Side-chain substitutions in an antibody Fv against a DUF2188 domain

The target was a DUF2188 domain-containing protein from Solirubrobacter: MTSAAPLHVIPHRLGTWHVQREGEEEPLSEHGSETEAELAATRDAGGADVFVHDRYERVHIAGCADE

The starting Fv, with each chain numbered sequentially, was: VH: EVQLVESGGGLVQPGGSLRLSCAASGFTSKYQEWHWVRQAPGKGLEWVAEFEAFFNKIYYADSVKGRFTISADTSKNTAYLQMNSLRAEDTAVYYCARIDPGGIPSAFTSHLAYWGQGTLVTVSS VL: DIQMTQSPSSLSASVGDRVTITCRASQSIGNALAWYQQKPGKAPKLLIYSASTLQSGVPSRFSGSRSGTDFTLTISSLQPEDFATYYCQQSYGDTFTFGQGTKVEIK

Predicted starting complex, target first:
């Protein structure tokens, strides 16, 4: 049921953020803030983990969309 | 095999126009980000313009804004640089470059992994 | 525009030496920095991206690091094929900007 690859919330240039599925070369979406990107990733995850990256390559797992 | 080939360079008078082309082959991703980078003889690298065709983002260096236009025909894997109102300081080798989007998620993926061999533009009376 | 201040402008070193080249960004750019090598008459070649990630096919004697807005390219043991000009480049802003370049000459 949760066979989808994880989603990643990734900082990009000019303060934008990408949502990208692990293993895919194209981002799914681009957002103006981490909060917007994390909400979009959580909606699209389908039960897969959501990994949130920071500007210095530190990574944490999003627990839920309440952050 | 990835290749980028620039064409369209040549000799042009000040105030003239020239159109450069960059033909790409061997790329599979639809996330296409095209760059033009120039290098005046004996000088360093100067970034000129970017066209990112997936989210439709276009950027220019201040030195060329209003004079140069970057575009691409993604169905032909070809980018263009229309250069108008050319000046002597535009004399340079013009390189086409592209990012490698990669499949491993990583911050800040706009690095220029692929380069052509350049085409020379000389602006001289 | 984000300015990249690269130093030194040139250096001479012997084969086997450790070589260090630095760039300072005029503002925070996170890890949005790449290093390129260019030999005369050739296009630049990507060495390092995301400040410290080695591009595929680049020898492991090359490494990159960041401290704040200061970025460093290190060649741990200089080889004859490494004399070239090196450029840093930021990719965070709405323009990309290169450092001025560092020419590495072998004594």
């Amino acid at each position: 049921m949760t066979s989808a690859a994880p989603l990643h919330v990734i900082p990009h240039r000019l303060g934008t953020w990408h949502v990208q599925r692990e293993g895919e070369e194209e981002p799914l979406s681009e957002h103006g803030s981490e909060t917007e990107a994390e909400l979009a990733a959580t909606r699209d995850a389908g039960g897969a983990d959501v990994f949130v990256h920071d500007r210095y390559e530190r990574v944490h797992i999003a627990g839920c969309a309440d952050e | 095999e990835v290749q980028l080939v620039e064409s369209g360079g040549g000799l042009v008078q000040p105030g003239g126009s020239l159109r450069l082309s960059c033909a790409a082959s061997g790329f599979t991703s639809k996330y296409q980000e095209w760059h033009w980078v120039r290098q005046a003889p004996g000088k360093g690298l100067e970034w000129v313009a970017e066209f990112e065709a997936f989210f439709n983002k276009i950027y220019y260096a201040d030195s060329v804004k209003g004079r140069f236009t970057i575009s691409a025909d993604t169905s032909k894997n070809t980018a263009y640089l229309q250069m108008n109102s050319l000046r002597a300081e535009d004399t340079a080798v013009y390189y086409c470059a592209r990012i490698d989007p990669g499949g491993i998620p990583s911050a800040f993926t706009s690095h220029l992994a692929y380069w052509g061999q350049g085409t020379l533009v000389t602006v001289s009376s | 525009d984000i300015q990249m201040t690269q130093s030194p402008s040139s250096l001479s070193a012997s084969v086997g030496d450790r070589v260090t080249i630095t760039c300072r960004a005029s503002q925070s750019i996170g890890n949005a920095l790449a290093w390129y090598q260019q030999k005369p008459g050739k296009a630049p070649k990507l060495l390092i991206y995301s400040a410290s990630t080695l591009q595929s096919g680049v020898p492991s004697r090359f490494s990159g690091s960041r401290s704040g807005t200061d970025f460093t390219l290190t060649i741990s043991s200089l080889q004859p094929e490494d004399f070239a000009t090196y450029y840093c480049q930021q990719s965070y802003g709405d323009t990309f900007t290169f450092g001025q370049g560092t020419k590495v000459e072998i004594k």

Binder residues are marked heavy or light; unmarked residues are the target's. The site combined strands bearing His8, Ile10, His12, His18, Gln20, Glu30 and Glu57 with loops bearing Arg13, Leu14, Glu25, Glu26, Pro27, Arg55 and Tyr56. Heavy Glu33 and Glu50 initially formed salt bridges with Arg13, and heavy Phe54 and Phe55 rested on Pro27.

All structures and binding effects here were computed and would need experimental confirmation. Each variant was built on the baseline, the best design up to that point.

1. For binding, heavy Tyr31Asn with heavy Phe108Arg was predicted to be neutral. Heavy Asn31 traded packing on His18 and Pro27 for a hydrogen bond to Glu25's backbone. Heavy Arg108 bonded to His12's backbone but brought positive charge near Arg55. Gains and losses may have cancelled, and the baseline stayed.

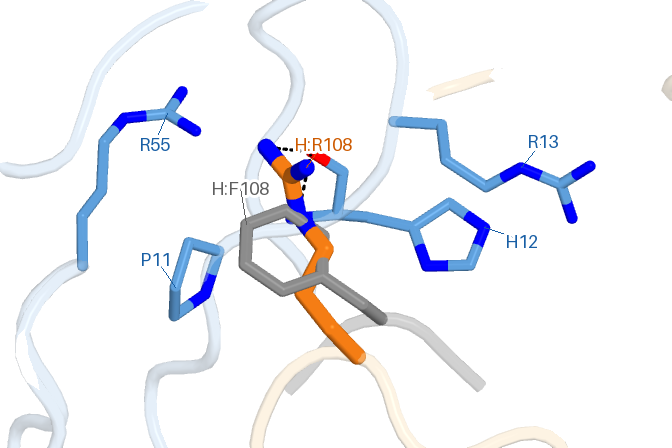
Heavy Phe108Arg near His12 and Arg55, with the old side chain gray, the new orange and target residues blue. These views use one predicted model apiece and draw its polar contacts as dashes; only those that persist from model to model count as bonds in the text.

2. With heavy Ile104Leu, Pro105Leu and Phe108Ser, the model appeared to bind more tightly, and became the baseline. In CDR-H3, heavy Leu104 took over heavy Pro105's packing on His8 and Ile10. Heavy Leu105 reached Pro27, its backbone hydrogen-bonding to His18 and Gln20, while heavy Ser108 gave up the former ring's contacts. The reseated loop plausibly helped, though no substitution was isolated.

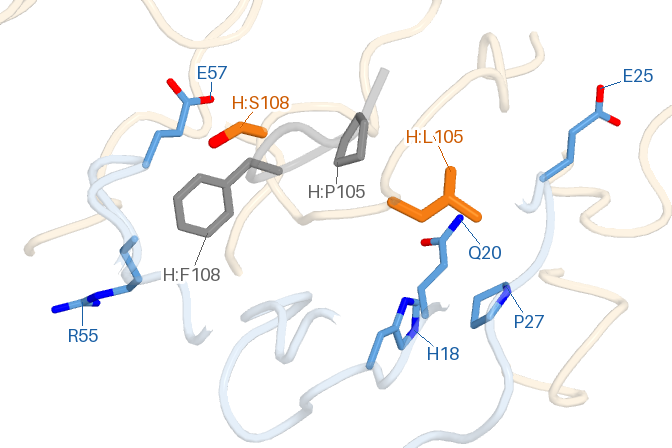
Heavy Pro105Leu and Phe108Ser near His18, Gln20, Pro27 and Arg55, with the old binder overlaid on the new pose.

3. With heavy Lys57His, Tyr59Lys and Pro101Val, predicted binding ranked alongside the baseline, which was retained. Heavy His57 replaced a salt bridge to Glu30 with a hydrogen bond, and heavy position 59 stopped packing on Arg13. New packing of heavy Val101 on Glu25 may have compensated.

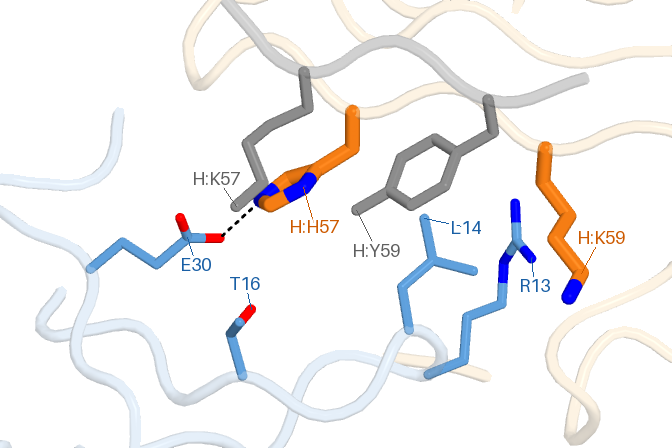
Heavy Lys57His and Tyr59Lys near Arg13, Leu14 and Glu30.

4. When heavy Lys57His, heavy Pro101Val and light Tyr92Phe were introduced, predicted binding held steady, as did the baseline. The Glu30 salt bridge again went, and the Glu25 packing again appeared. Light Phe92, lacking the hydroxyl, lost a hydrogen bond to Arg55 but still packed on it and Leu14.

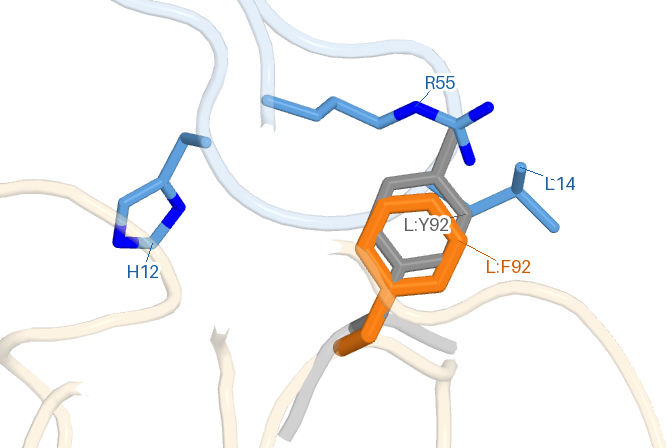
Light Tyr92Phe near Leu14 and Arg55.

5. For heavy Tyr59Lys with Pro101Val, modelled binding was stronger, and both were carried forward. Heavy Val101 packed on Glu25, which proline had only grazed, although heavy Lys59 placed like charge near Arg13. This was variant 3 with heavy Lys57 preserved, suggesting that its salt bridge to Glu30 was worth keeping.

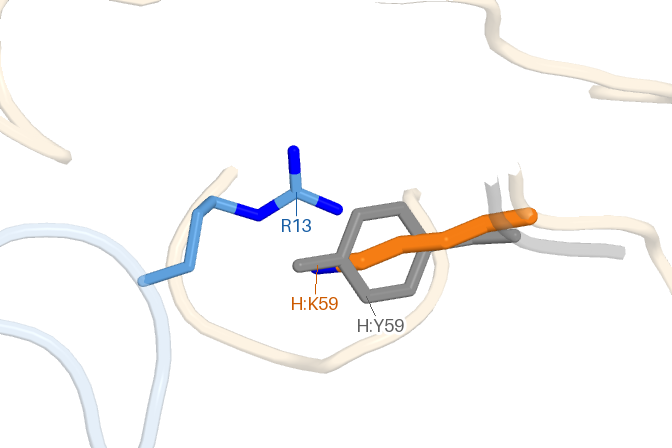
Heavy Tyr59Lys beside Arg13.

6. The computed outcome of heavy Phe55His, Leu104Thr and Ala107Thr was strongly negative, and they were dropped. No reliable complex emerged. The original side chains had covered Pro27, Ile10 and His12, respectively, so more polar replacements may have weakened several contacts together.

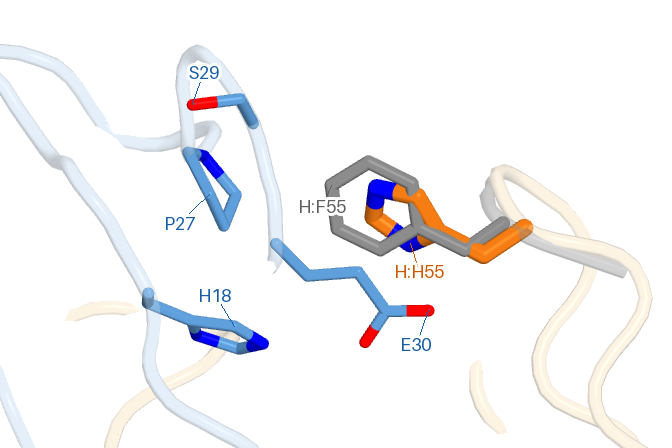
Heavy Phe55His near Pro27, Ser29 and Glu30, overlaid on the baseline pose.

7. For binding, heavy Leu105Thr with light Gly93Arg was predicted to be highly detrimental, and was discarded. The model could not settle on an arrangement. Threonine may have been too short to reach Pro27, or arginine may have repelled Arg13, which light Gly93's backbone had hydrogen-bonded.

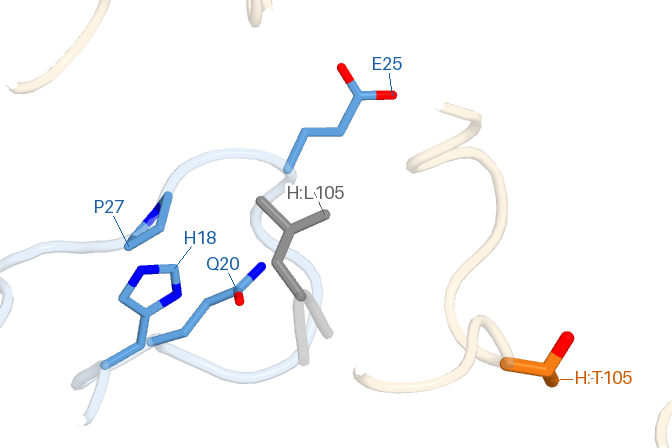
Heavy Leu105Thr near His18, Gln20 and Pro27, overlaid on the baseline pose.

8. With heavy Tyr31Asn, heavy Phe55Leu and light Thr95Trp, the model appeared to bind far less tightly, so the baseline stood. Its placement was uncertain. Two rings that had packed on Pro27 were removed and bulk was added near Arg13, but heavy Asn31 had been tolerated in variant 1, leaving the cause unclear.

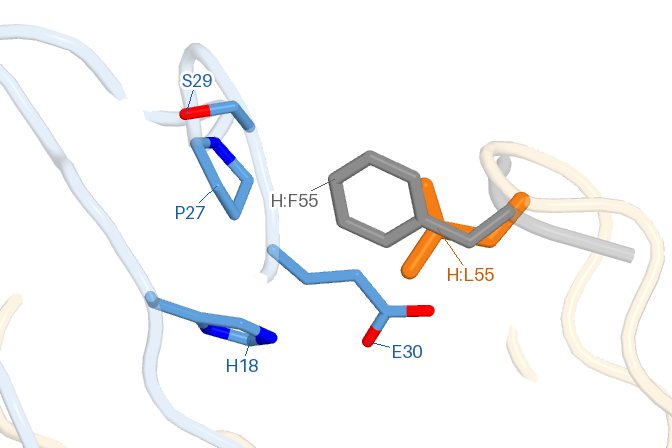
Heavy Phe55Leu near His18, Pro27 and Glu30, overlaid on the baseline pose.

9. With heavy Glu33Arg, heavy Leu104Met and light Asn31Asp, predicted binding ranked far below the baseline, and none was kept. There was no dependable structure to inspect. Repulsion was plausible twice over: heavy Arg33 would lie near Arg13, and light Asp31 near Glu57, the asparagine's hydrogen-bond partner.

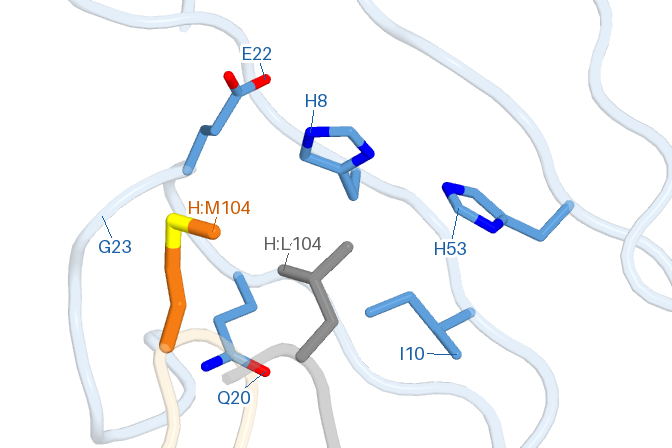
Heavy Leu104Met near His8, Ile10 and Gln20, overlaid on the baseline pose.

10. When light Gly30Glu and Ser50Asn were introduced, predicted binding declined sharply, and both were dropped. Two glancing contacts became a salt bridge to Arg55 and a hydrogen bond to Glu57, while hydrogen bonds to His12, His18 and Arg55 disappeared elsewhere. These exchanges did not readily explain so large a fall.

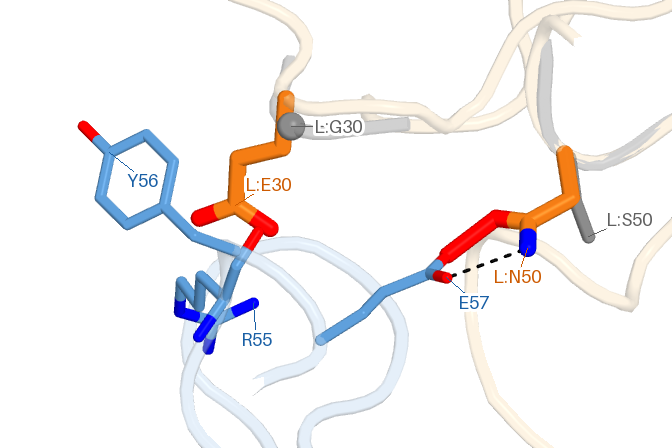
Light Gly30Glu and Ser50Asn near Arg55, Tyr56 and Glu57.

11. For heavy Lys57His with light Asn31Ser and Tyr92Phe, modelled binding was on par with the baseline, which remained. The Glu30 salt bridge went, as did light Asn31's bonds to Arg55 and Glu57. Light Phe92 shifted from Arg13 and Leu14 toward Tyr56, and heavy Glu33 regained its Arg13 salt bridge, perhaps offsetting the losses.

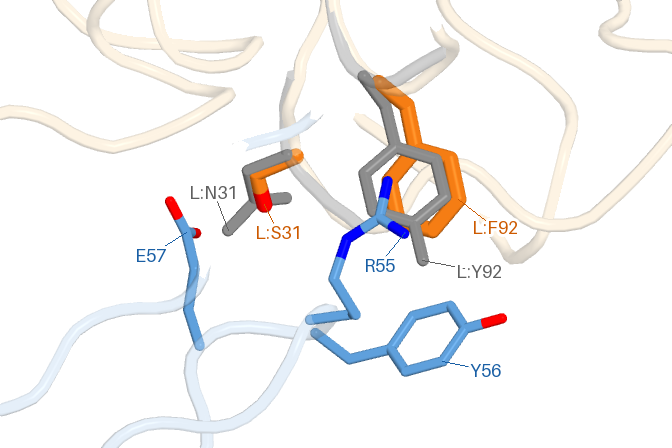
Light Tyr92Phe and Asn31Ser near Arg55, Tyr56 and Glu57, with the old binder overlaid on the new pose.

12. The computed outcome of heavy Phe55Lys with light Tyr92Phe and Thr95Ile was flat, leaving the baseline unchanged. Heavy Lys55 surrendered the ring's packing and only brushed Glu30. Light Phe92 stayed on Leu14 and Arg55, and light Ile95 remained peripheral. The ring at heavy 55 therefore seemed dispensable here, perhaps because lysine suited the acidic surroundings.

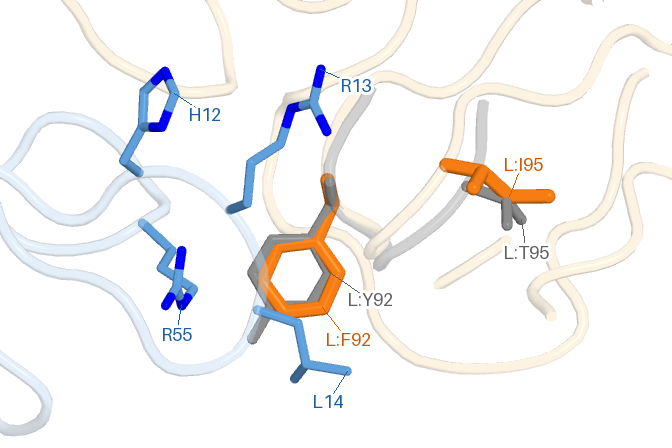
Light Tyr92Phe and Thr95Ile near Arg13, Leu14 and Arg55.

13. For binding, heavy Phe55Leu, heavy Ser110Gly and light Gly93Pro were predicted to be very harmful, and were set aside. No trustworthy pose was found. Glycine removed the hydroxyl available to His12, and proline may have distorted the backbone that held Arg13. Heavy Phe55Leu also featured in variant 8 but was never tested alone.

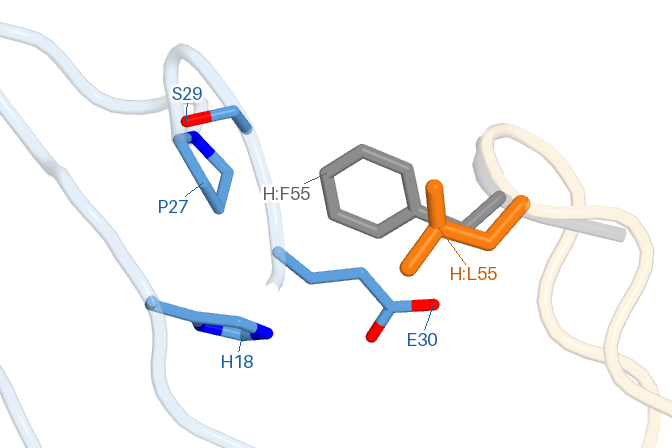
Heavy Phe55Leu near Pro27, Ser29 and Glu30, overlaid on the baseline pose.

14. With heavy Ser106Thr, heavy Ser110Tyr and light Tyr92Phe, the model appeared to bind more tightly, and became the baseline. Heavy Tyr110 replaced a hydrogen bond to His12 with packing on His12 and Arg13, both suitable partners for an aromatic ring. Light Phe92 lay on Arg55 and Tyr56, while heavy Thr106 made little contact. The new tyrosine was a plausible contributor, though it was not isolated.

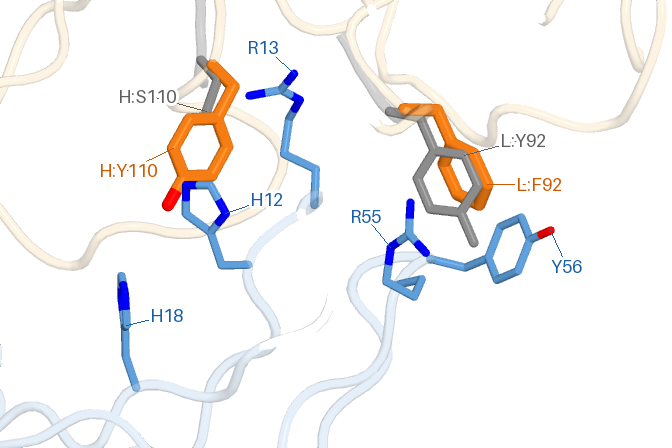
Light Tyr92Phe and heavy Ser110Tyr near His12, Arg13, Arg55 and Tyr56, with the old binder overlaid on the new pose.

15. With heavy Glu33Gln, Phe54Tyr and Ser108Arg, predicted binding ranked far below the baseline, which was kept. The complex could not be modelled reliably. Glutamine removed a charge paired with Arg13, a plausible cost, while tyrosine added a hydroxyl near Glu26 and Pro27. Heavy Arg108 had been tolerated in variant 1, albeit in a different loop sequence.

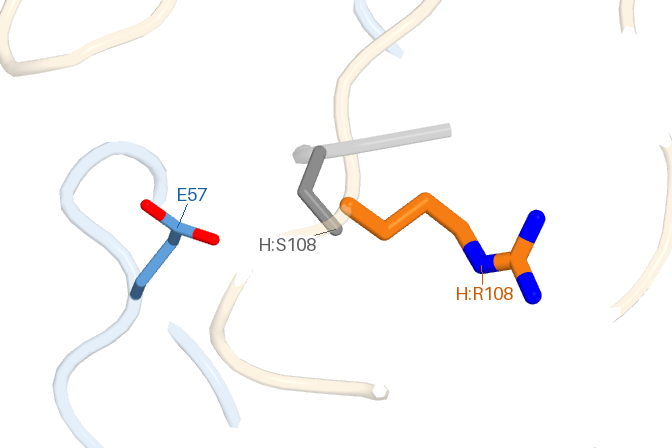
Heavy Ser108Arg near Glu57, overlaid on the baseline pose.

16. When heavy Tyr31Ser, Leu104Gln and Tyr110Glu were introduced, predicted binding fell steeply, and none was retained. The binder shifted, heavy Ser31 lacked the ring's packing on His18 and Pro27, and heavy Gln104 only skimmed Ile10 and Gln20. A new salt bridge from heavy Glu110 to Arg13 apparently could not make up for the lost packing.

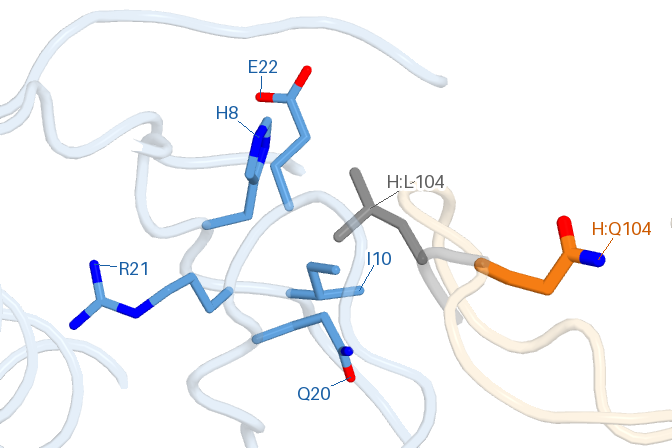
Heavy Leu104Gln near His8, Ile10 and Gln20.

17. For heavy Leu104Arg, heavy Leu105Lys and light Phe96Trp, modelled binding was much weaker, and the baseline stood. No convincing complex formed. Charged side chains may have been ill suited to covering Ile10 and Pro27, despite nearby glutamates, or the larger ring may have crowded Arg13.

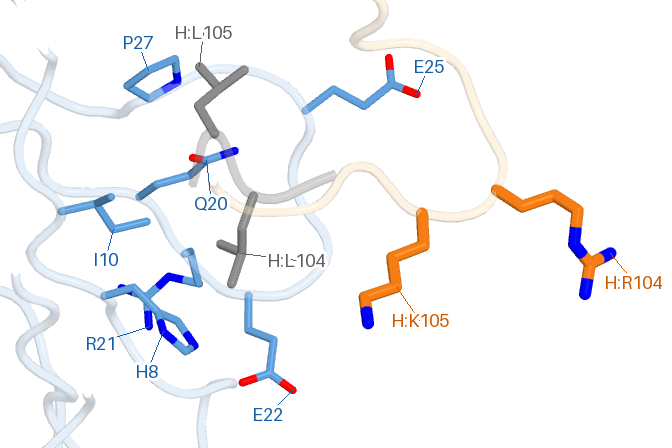
Heavy Leu104Arg and Leu105Lys near Ile10, Gln20, Glu22 and Pro27, overlaid on the baseline pose.

The best design was variant 14, which included the substitutions of variants 2 and 5. It had a confidently modelled interface and far better predicted binding than the start.

Its sequence was: VH: EVQLVESGGGLVQPGGSLRLSCAASGFTSKYQEWHWVRQAPGKGLEWVAEFEAFFNKIKYADSVKGRFTISADTSKNTAYLQMNSLRAEDTAVYYCARIDVGGLLTASTYHLAYWGQGTLVTVSS VL: DIQMTQSPSSLSASVGDRVTITCRASQSIGNALAWYQQKPGKAPKLLIYSASTLQSGVPSRFSGSRSGTDFTLTISSLQPEDFATYYCQQSFGDTFTFGQGTKVEIK

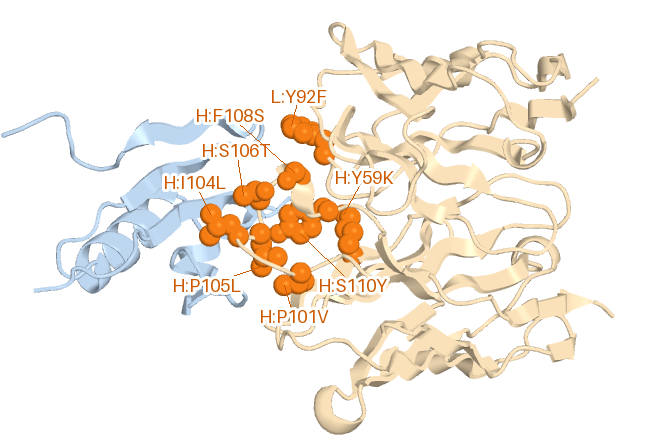
The final complex, with the target pale blue, the binder pale orange and side chains changed from the start as orange spheres.

The predictions favored leucines at heavy 104 and 105, covering His8, Ile10 and Pro27, with the loop's backbone bonded to Gln20. Around Arg13 they favored acidic heavy Glu33 and Glu50, aromatic heavy Tyr110 and light Phe96, and a retained light Gly93. Heavy Lys57 supplied a positive partner for Glu30, the rings at heavy 31, 54 and 55 lay on Pro27, and light Phe92 covered Arg55 and Tyr56.

Because substitutions always came in groups, the cautions were tentative. The predictions argued against polar or charged side chains at heavy 104 and 105, removing the acid at heavy 33, replacing light Gly93, and placing leucine or histidine at heavy 55. They favored preserving this packing over adding salt bridges, which did not by themselves ensure better computed binding.